The starting design was a 75-residue minibinder set against a target known as phage-related protein.

Target sequence: MDDDEDIIEIPLRPLVWMGDSLKNIRSFPEDVRASLGYSLQLVQAGETPMDAKLFKGVGSSVYEIVKRYDTDTYRAVYAVKIGEKIYVLHVFQKKSKQGIKTPQADVDLIKQRYKDAVAREKQQ

Starting binder sequence: MKLVLRVPDYFDMDDGYVSVLLFNDGRLFVTVKTSDGERIYQLKRKSLKEAIEIAYKVAKENNLELVGIEPVEVR

In silico complex, binder last:
């Protein structure tokens, strides 16, 4: 990029993929992968995507990105204030036949991985 | 070099790309992915046309695909 004063590089915070989150996102349909990755890049740049919402009951500054594709939703839950990094806690597909609420098993996994992320950051 | 109007596949990275992001608040960014990693630049006091011209030049100079213009929704 040229030495233009009006061109400003934005630092990108690294993503830390907890558990099988990276494997899960790579298994999604191409359009979903691209859309989720795009939203996560915005998070890395310090932005909150419009399709991200607070994910209550786990910890402070935990958000969920929700992407609709076909009849299902694809979700990525991340934490932004555990340190300087973005912790992607859980990535999962929610089939339309499973109702509206996030299944308790996914909530419990997110809670555990939040605790793990906090512990991991303290050891650094 | 070919203009492609689509969302880049961030997780299926082959050769790299350049893209232009137009945020809903009017801010403009250019993203550049090379073998060295990914970088994002905010373009201040630039029109969308100027942003596309900058992105095109960067793509050409680095033999990268210009993926297109993305409307971006942020809070």
């Amino acid at each position: 990029m040229d030495d233009d004063e009006d061109i400003i590089e934005i630092p990108l915070r690294p993503l830390v993929w907890m558990g099988d989150s990276l494997k899960n996102i790579r298994s999604f349909p191409e359009d979903v992968r691209a859309s989720l990755g795009y939203s996560l890049q915005l998070v890395q740049a310090g932005e909150t995507p419009m399709d991200a919402k607070l994910f209550k009951g786990v910890g402070s500054s935990v958000y969920e990105i929700v992407k609709r594709y076909d009849t299902d939703t694809y979700r990525a839950v991340y934490a932004v204030k555990i340190g300087e990094k973005i912790y992607v806690l859980h990535v999962f597909q929610k089939k339309s036949k499973q109702g509206i609420k996030t299944p308790q098993a996914d909530v419990d996994l997110i809670k555990q991985r939040y605790k793990d992320a906090v512990a991991r950051e303290k050891q650094q | 070099m070919k203009l492609v109007l689509r969302v880049p596949d961030y997780f299926d990275m082959d050769d790299g790309y350049v893209s232009v992001l137009l945020f809903n608040d009017g801010r403009l960014f250019v993203t550049v992915k090379t073998s060295d990693g990914e970088r994002i630049y905010q373009l201040k006091r630039k029109s969308l046309k100027e942003a596309i011209e900058i992105a095109y030049k960067v793509a050409k100079e680095n033999n990268l695909e210009l993926v297109g213009i993305e409307p971006v929704e942020v809070r």

Every structure and binding outcome here was predicted by computer, and none was measured.

The binder's third strand and the following loop made backbone hydrogen bonds with target Asp6, Ile8 and Ile10. Binder Phe11 reached from a loop to target Trp17, Leu22 and Ile25, while the binder's sheet covered Tyr38 and Leu42 on a target helix. The binder's tail ran along target Thr48 and Met50, and several salt bridges completed the interface.

## Trial 1: positions 10 and 11

The p.Tyr10Met + p.Phe11Arg change was predicted to be neutral for binding, so the starting design remained the parent sequence. Binder Tyr10 had rested on target Gly37, and Phe11 on target Trp17, Leu22, Ile25, Arg33 and Gly37. Neither replacement held a lasting contact, the binder shifted, and its Asp9 lost a salt bridge to target Arg33. The contacts did not explain why these losses were tolerated.

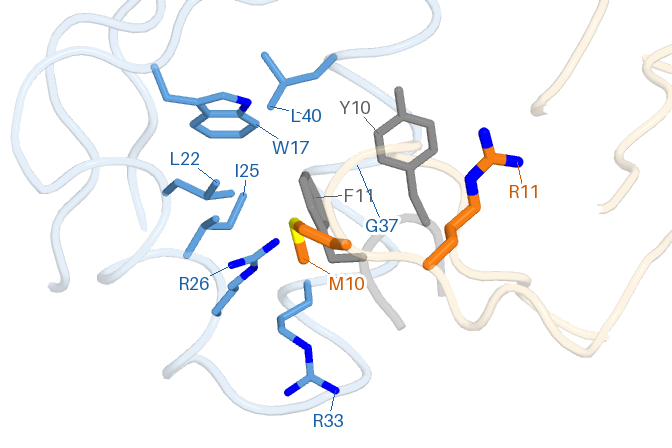
The p.Tyr10Met + p.Phe11Arg sites, with old side chains gray, new ones orange and target residues blue, including Trp17, Ile25 and Arg33. The close-ups each come from a single predicted structure, whose polar contacts are dashed; a bond that most other predictions lack is treated as absent in the text.

## Trial 2: positions 11 and 72

When p.Phe11Tyr + p.Val72Pro was modeled, the complex was greatly destabilized, and the pair was dropped. The binder could not be placed reliably. Tyrosine added a hydroxyl to a ring in mostly nonpolar surroundings, while proline, a poor strand former, replaced a fourth-strand valine that had touched target Tyr38 and Leu42. Either could have been responsible.

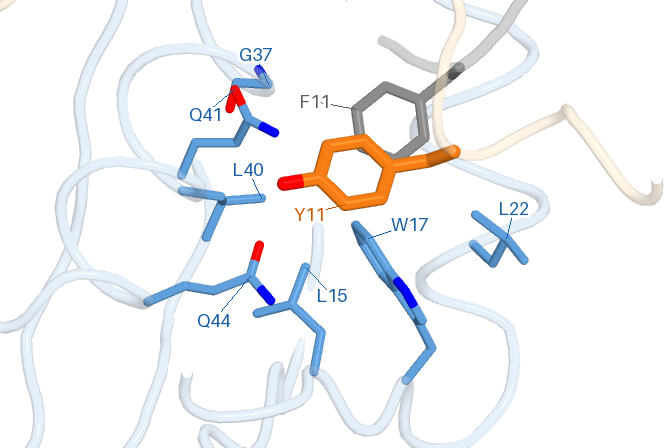
The p.Phe11Tyr site with target residues including Trp17, Leu22 and Leu40.

## Trial 3: positions 16 and 40

For the p.Gly16Lys + p.Ile40Leu variant, predicted affinity improved, and it became the parent sequence. Binder loop position 16 had no persistent partner before or after. On the third strand, leucine kept isoleucine's backbone bond to target Ile10 and its packing against Ile10 and Leu12. Elsewhere, binder Phe11 traded target Leu22 for target Leu40, and binder Asp9 no longer sat near target Glu30. Reduced repulsion may have helped, but neither substitution was tested alone.

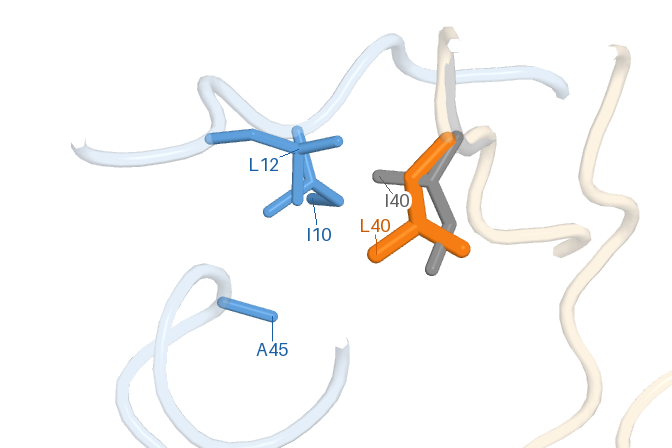
The p.Ile40Leu site with target Ile10, Leu12 and Ala45.

## Trial 4: position 74

The p.Val74Lys variant was a weaker predicted binder than the parent sequence and was set aside. The tail valine had leaned on target Glu47, yet lysine found no stable partner despite its complementary charge. Binder Glu70 and Val72 also lost contact with target Tyr38 and Leu42, respectively, suggesting that a compact nonpolar residue helped seat this stretch.

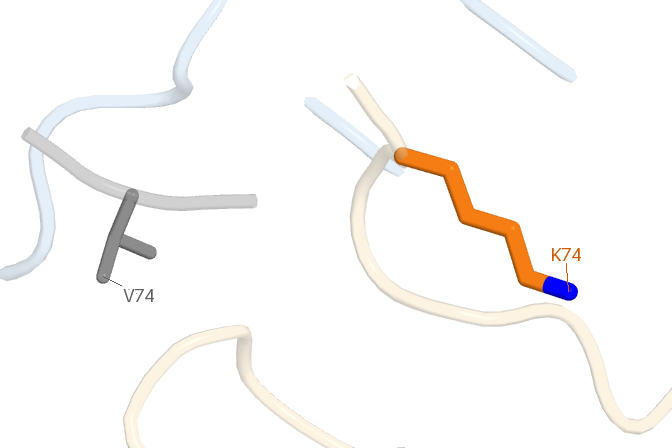
The p.Val74Lys site, with the old binder overlaid on the new pose and no target residue near enough to draw.

## Trial 5: positions 10 and 70

The p.Tyr10Phe + p.Glu70Lys mutant looked like an improvement in the prediction and became the parent sequence. Without its hydroxyl, binder residue 10 gave up a hydrogen bond to target Gln44, but its packing spread from Gly37 to include Ala34 and Tyr38. On the binder's fourth strand, Lys70 touched target Tyr38 as glutamate had. Broader helix coverage or added positive charge near an acidic target could have accounted for the gain.

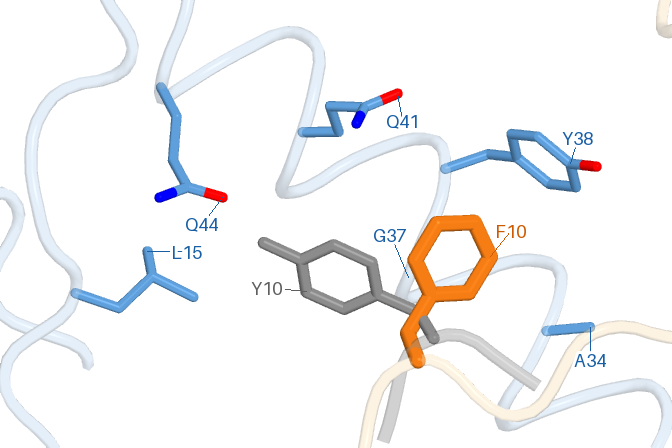
The p.Tyr10Phe site with target residues including Ala34, Gly37, Tyr38 and Gln44.

## Trial 6: positions 27 and 70

For binding to the target, p.Arg27Leu + p.Lys70Met was computed to be detrimental, and it was not kept. Methionine preserved the contact with target Tyr38, but leucine on the second strand could not replace arginine's salt bridge to target Glu47. Binder Phe23 and Val74 lost Glu47 too, making position 27 the likelier, though unproven, cause.

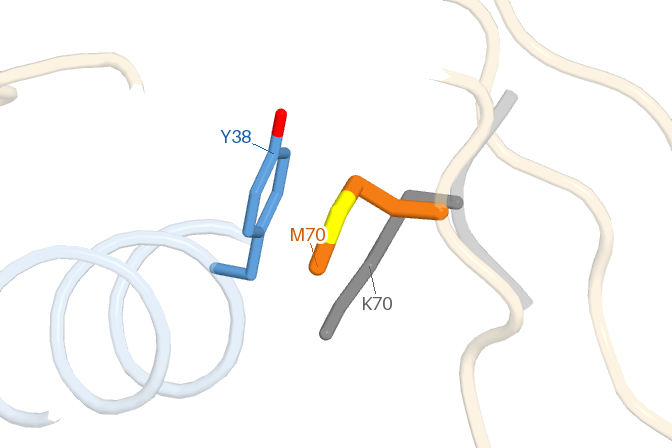
The p.Lys70Met site with target Tyr38.

## Trial 7: positions 46 and 75

The p.Lys46Glu + p.Arg75Asn change hurt predicted binding and was discarded. The charge reversal in the binder's loop exchanged a salt bridge with target Asp4 for a probably repulsive approach to Asp6. Binder Asn75 kept the backbone bond to target Thr48 and bonded to the Pro49 backbone, but lost arginine's hydrogen bonds to the Met50 and Ala52 backbones. Both substitutions may have contributed.

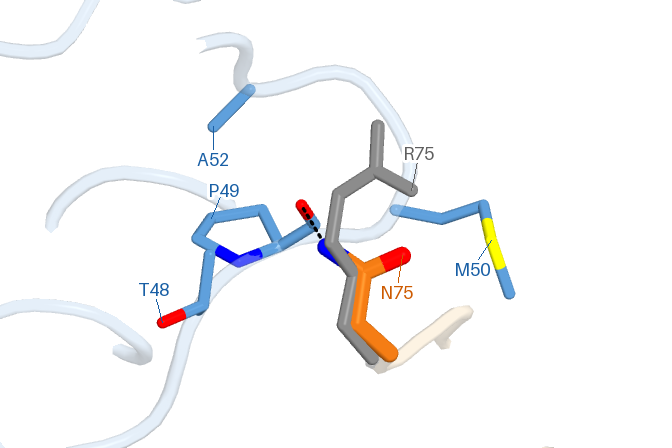
The p.Arg75Asn site with target Thr48, Pro49, Met50 and Ala52.

## Trial 8: positions 11 and 75

When p.Phe11Met + p.Arg75Tyr was modeled, the complex was destabilized, so the parent sequence stood. Methionine still reached target Trp17, Ile25 and Arg33, but lost Leu22, Gly37, Leu40 and a backbone hydrogen bond to Arg26. Tyrosine lay against target Thr48, Pro49 and Met50 without arginine's hydrogen bonds to Met50 and Ala52. A less filled pocket and a looser tail were both plausible causes.

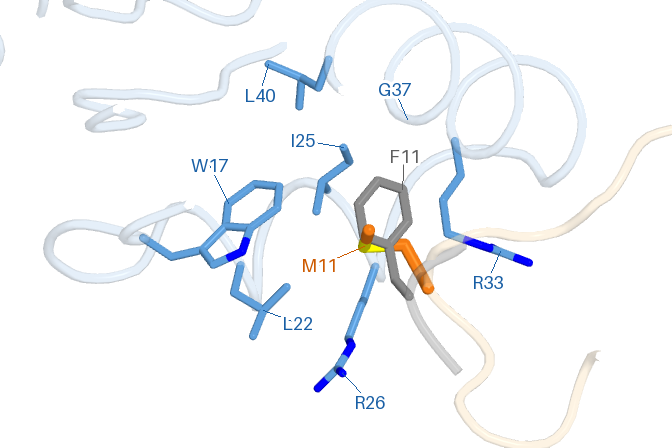
The p.Phe11Met site with target residues including Trp17, Leu22, Ile25 and Arg33.

## Trial 9: position 43

For the p.Leu43Ala variant, predicted affinity declined sharply, and leucine was retained. This third-strand residue had packed against target Ile7, whereas alanine only grazed Asp6 and Ile7. Binder Arg39 also lost its salt bridge to target Glu9, and binder Lys44 its packing on target Asp6. Leucine's nonpolar bulk therefore seemed to brace the neighboring contacts along the strand.

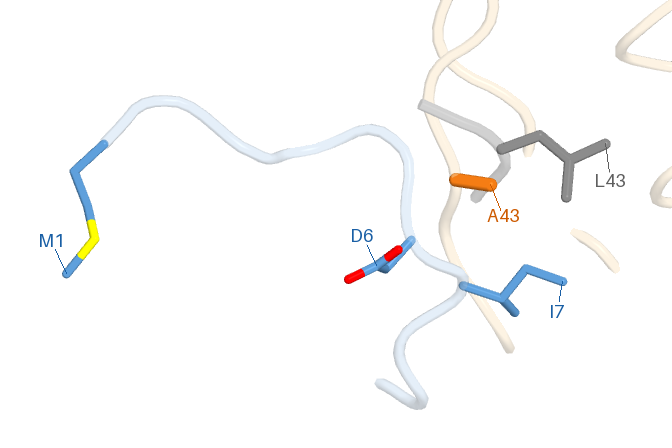
The p.Leu43Ala site with target Met1, Asp6 and Ile7.

## Trial 10: positions 11 and 42

The p.Phe11Asp + p.Gln42Trp mutant looked like a step backward in the model and was dropped. Tryptophan kept glutamine's third-strand contacts and added packing on target Ile8. Aspartate, small and charged, held none of phenylalanine's pocket contacts. The binder moved, and its Asp9 and Phe29 parted from target Arg33 and Ile10, respectively. Since trial 1 had tolerated losing the same pocket contacts, that loss alone was an incomplete explanation.

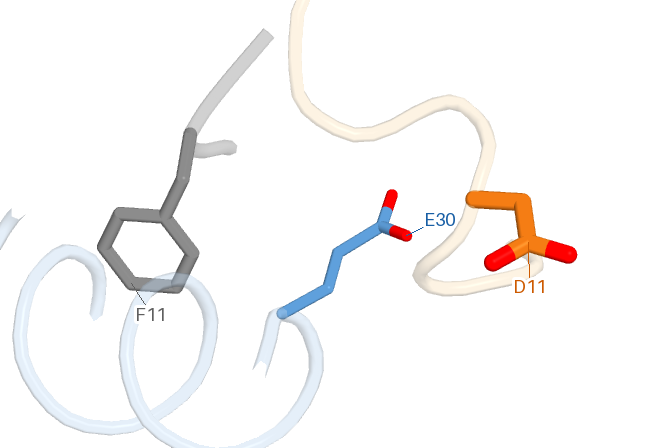
The p.Phe11Asp site with target Glu30, the old binder overlaid on the new pose.

## Trial 11: positions 7 and 39

For predicted binding, p.Val7Pro + p.Arg39Val was severely detrimental, and it was rejected. No dependable arrangement of the complex emerged. Binder Val7 had touched target Glu30 and Ala34, and binder Arg39 had paired with target Glu9. Proline may have distorted the loop, and valine could not form the third strand's salt bridge, but the effects were not separable.

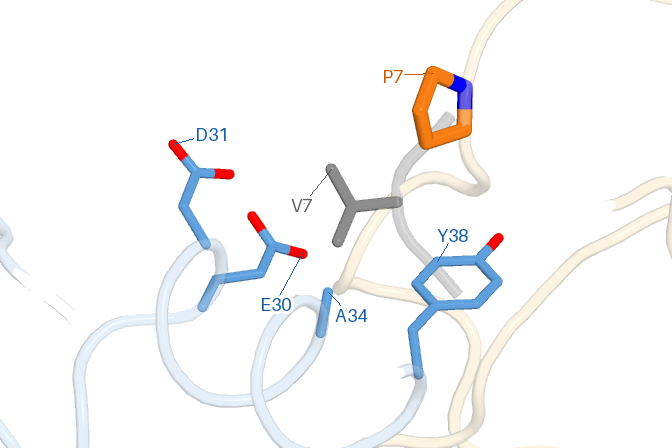
The p.Val7Pro site with target Glu30, Asp31, Ala34 and Tyr38, the variant overlaid on the earlier pose.

## Trial 12: position 11

The p.Phe11Gln change badly hurt predicted binding and was not carried forward. Glutamine hydrogen-bonded to the target Arg26 backbone and touched Arg26 and Arg33, abandoning the nonpolar pocket. Binder Phe10 left target Ala34 and Tyr38 for Trp17. This lone substitution favored phenylalanine, probably for its packing, although trial 1 suggested that the cost of losing it depended on the replacement or the surrounding sequence.

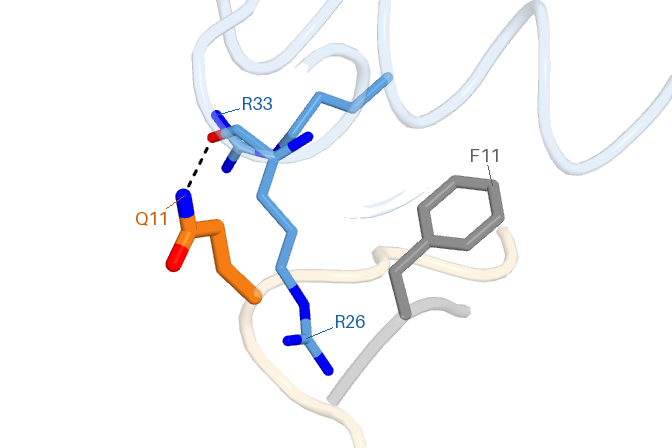
The p.Phe11Gln site with target Arg26 and Arg33, the old binder overlaid on the new pose.

## Trial 13: position 41

When p.Tyr41Phe was modeled, the complex was stabilized, and this variant became the parent sequence. Both rings reached from the third strand to target Met1, Ile7 and Glu9, so the contacts did not explain the gain. Removing the hydroxyl may have spared the cost of partly burying a polar group.

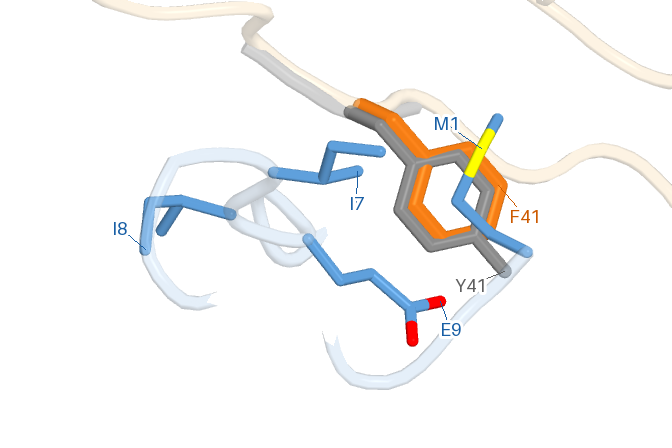
The p.Tyr41Phe site with target Met1, Ile7, Ile8 and Glu9.

## Trial 14: positions 39 and 57

For the p.Arg39Thr + p.Lys57Arg variant, computed affinity fell steeply, and the parent sequence stood. The binder's placement was too uncertain to assign contacts. Its Arg39 had formed a salt bridge with target Glu9, and its helical Lys57 another with target Asp2. Position 57 kept its charge, so suspicion fell on the loss of Arg39, shared with trial 11 but never tested alone.

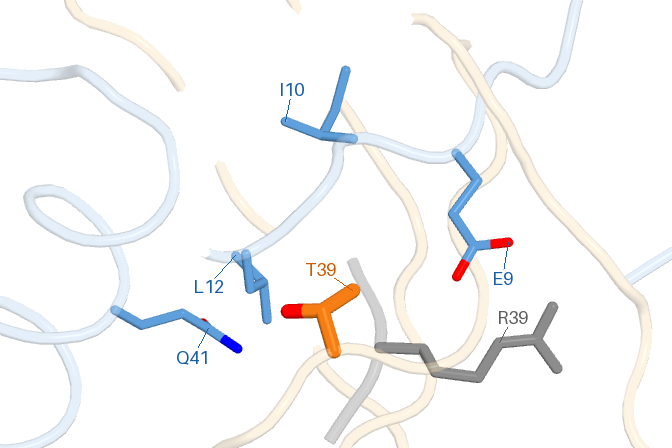
The p.Arg39Thr site with target Glu9, Ile10, Leu12 and Gln41, the variant overlaid on the earlier pose.

## Trial 15: positions 7 and 13

The p.Val7Lys + p.Met13Glu variant was a stronger predicted binder than the parent sequence and replaced it. Lysine kept valine's contact with target Glu30, reached Ala34 and formed a salt bridge with Asp31. Glutamate just brushed target Arg26, where methionine had held no regular contact, and binder Ser19 gained packing on target Tyr38. The new charge pair was the likeliest contributor, though the two loop substitutions came together.

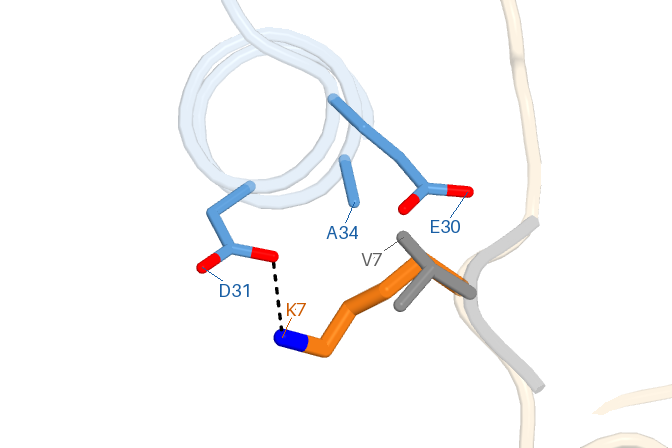
The p.Val7Lys site with target Glu30, Asp31 and Ala34.

## Trial 16: positions 23 and 75

The p.Phe23Tyr + p.Arg75Tyr mutant looked like a step backward in the prediction and was discarded. On the binder's first strand, Tyr23 kept target Leu42 but lost Glu47. Binder Tyr75 only skimmed target Met50, without arginine's hydrogen bonds to Thr48, Met50 and Ala52. A loosened tail was a plausible cause, but binder Ser19 also lost target Tyr38, and position 23 could not be excluded.

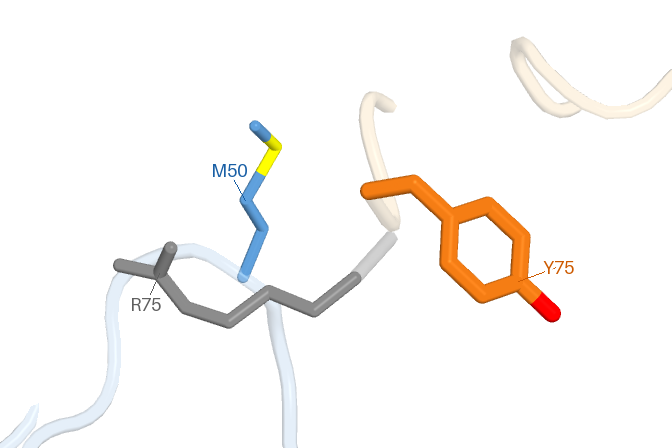
The p.Arg75Tyr site with target Met50, the old binder overlaid on the new pose.

## The resulting design

The best design came from trial 15 and was predicted to bind far better than the start, with a confidently modeled interface. It carried p.Val7Lys + p.Tyr10Phe + p.Met13Glu + p.Gly16Lys + p.Ile40Leu + p.Tyr41Phe + p.Glu70Lys.

Final binder sequence: MKLVLRKPDFFDEDDKYVSVLLFNDGRLFVTVKTSDGERLFQLKRKSLKEAIEIAYKVAKENNLELVGIKPVEVR

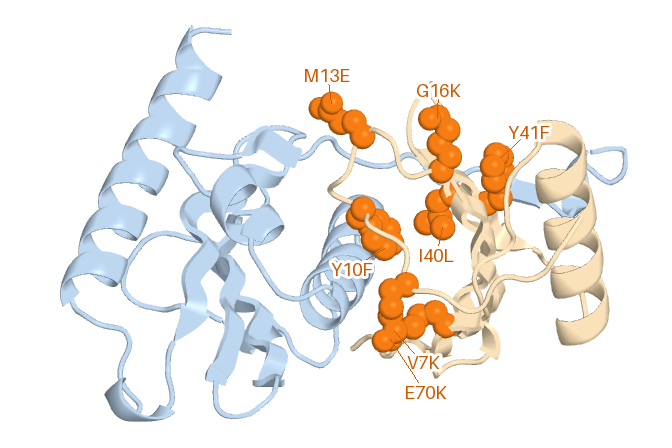
The whole final complex, with the target pale blue, the binder pale orange and side chains that differ from the start as orange spheres.

The predictions favored a binder strand paired with the target's N-terminal segment and supported by nonpolar side chains, particularly Phe41 and Leu43 against target Ile7. They also favored binder Phe11 in the pocket around target Trp17, and a compact Val74 beside target Glu47. Single substitutions supported each of these preferences.

Paired substitutions gave less certain support to binder Phe10 against the target helix, and to Arg75 bonding to the target backbone. They also favored positive side chains facing target acids: binder Lys7 at Asp31, Arg27 at Glu47 and Arg39 at Glu9.

The predictions most clearly disfavored alanine at binder position 43, glutamine at 11 and lysine at 74. More tentatively, they argued against removing those three arginines, placing an acid at 46, or introducing proline at 7 or 72.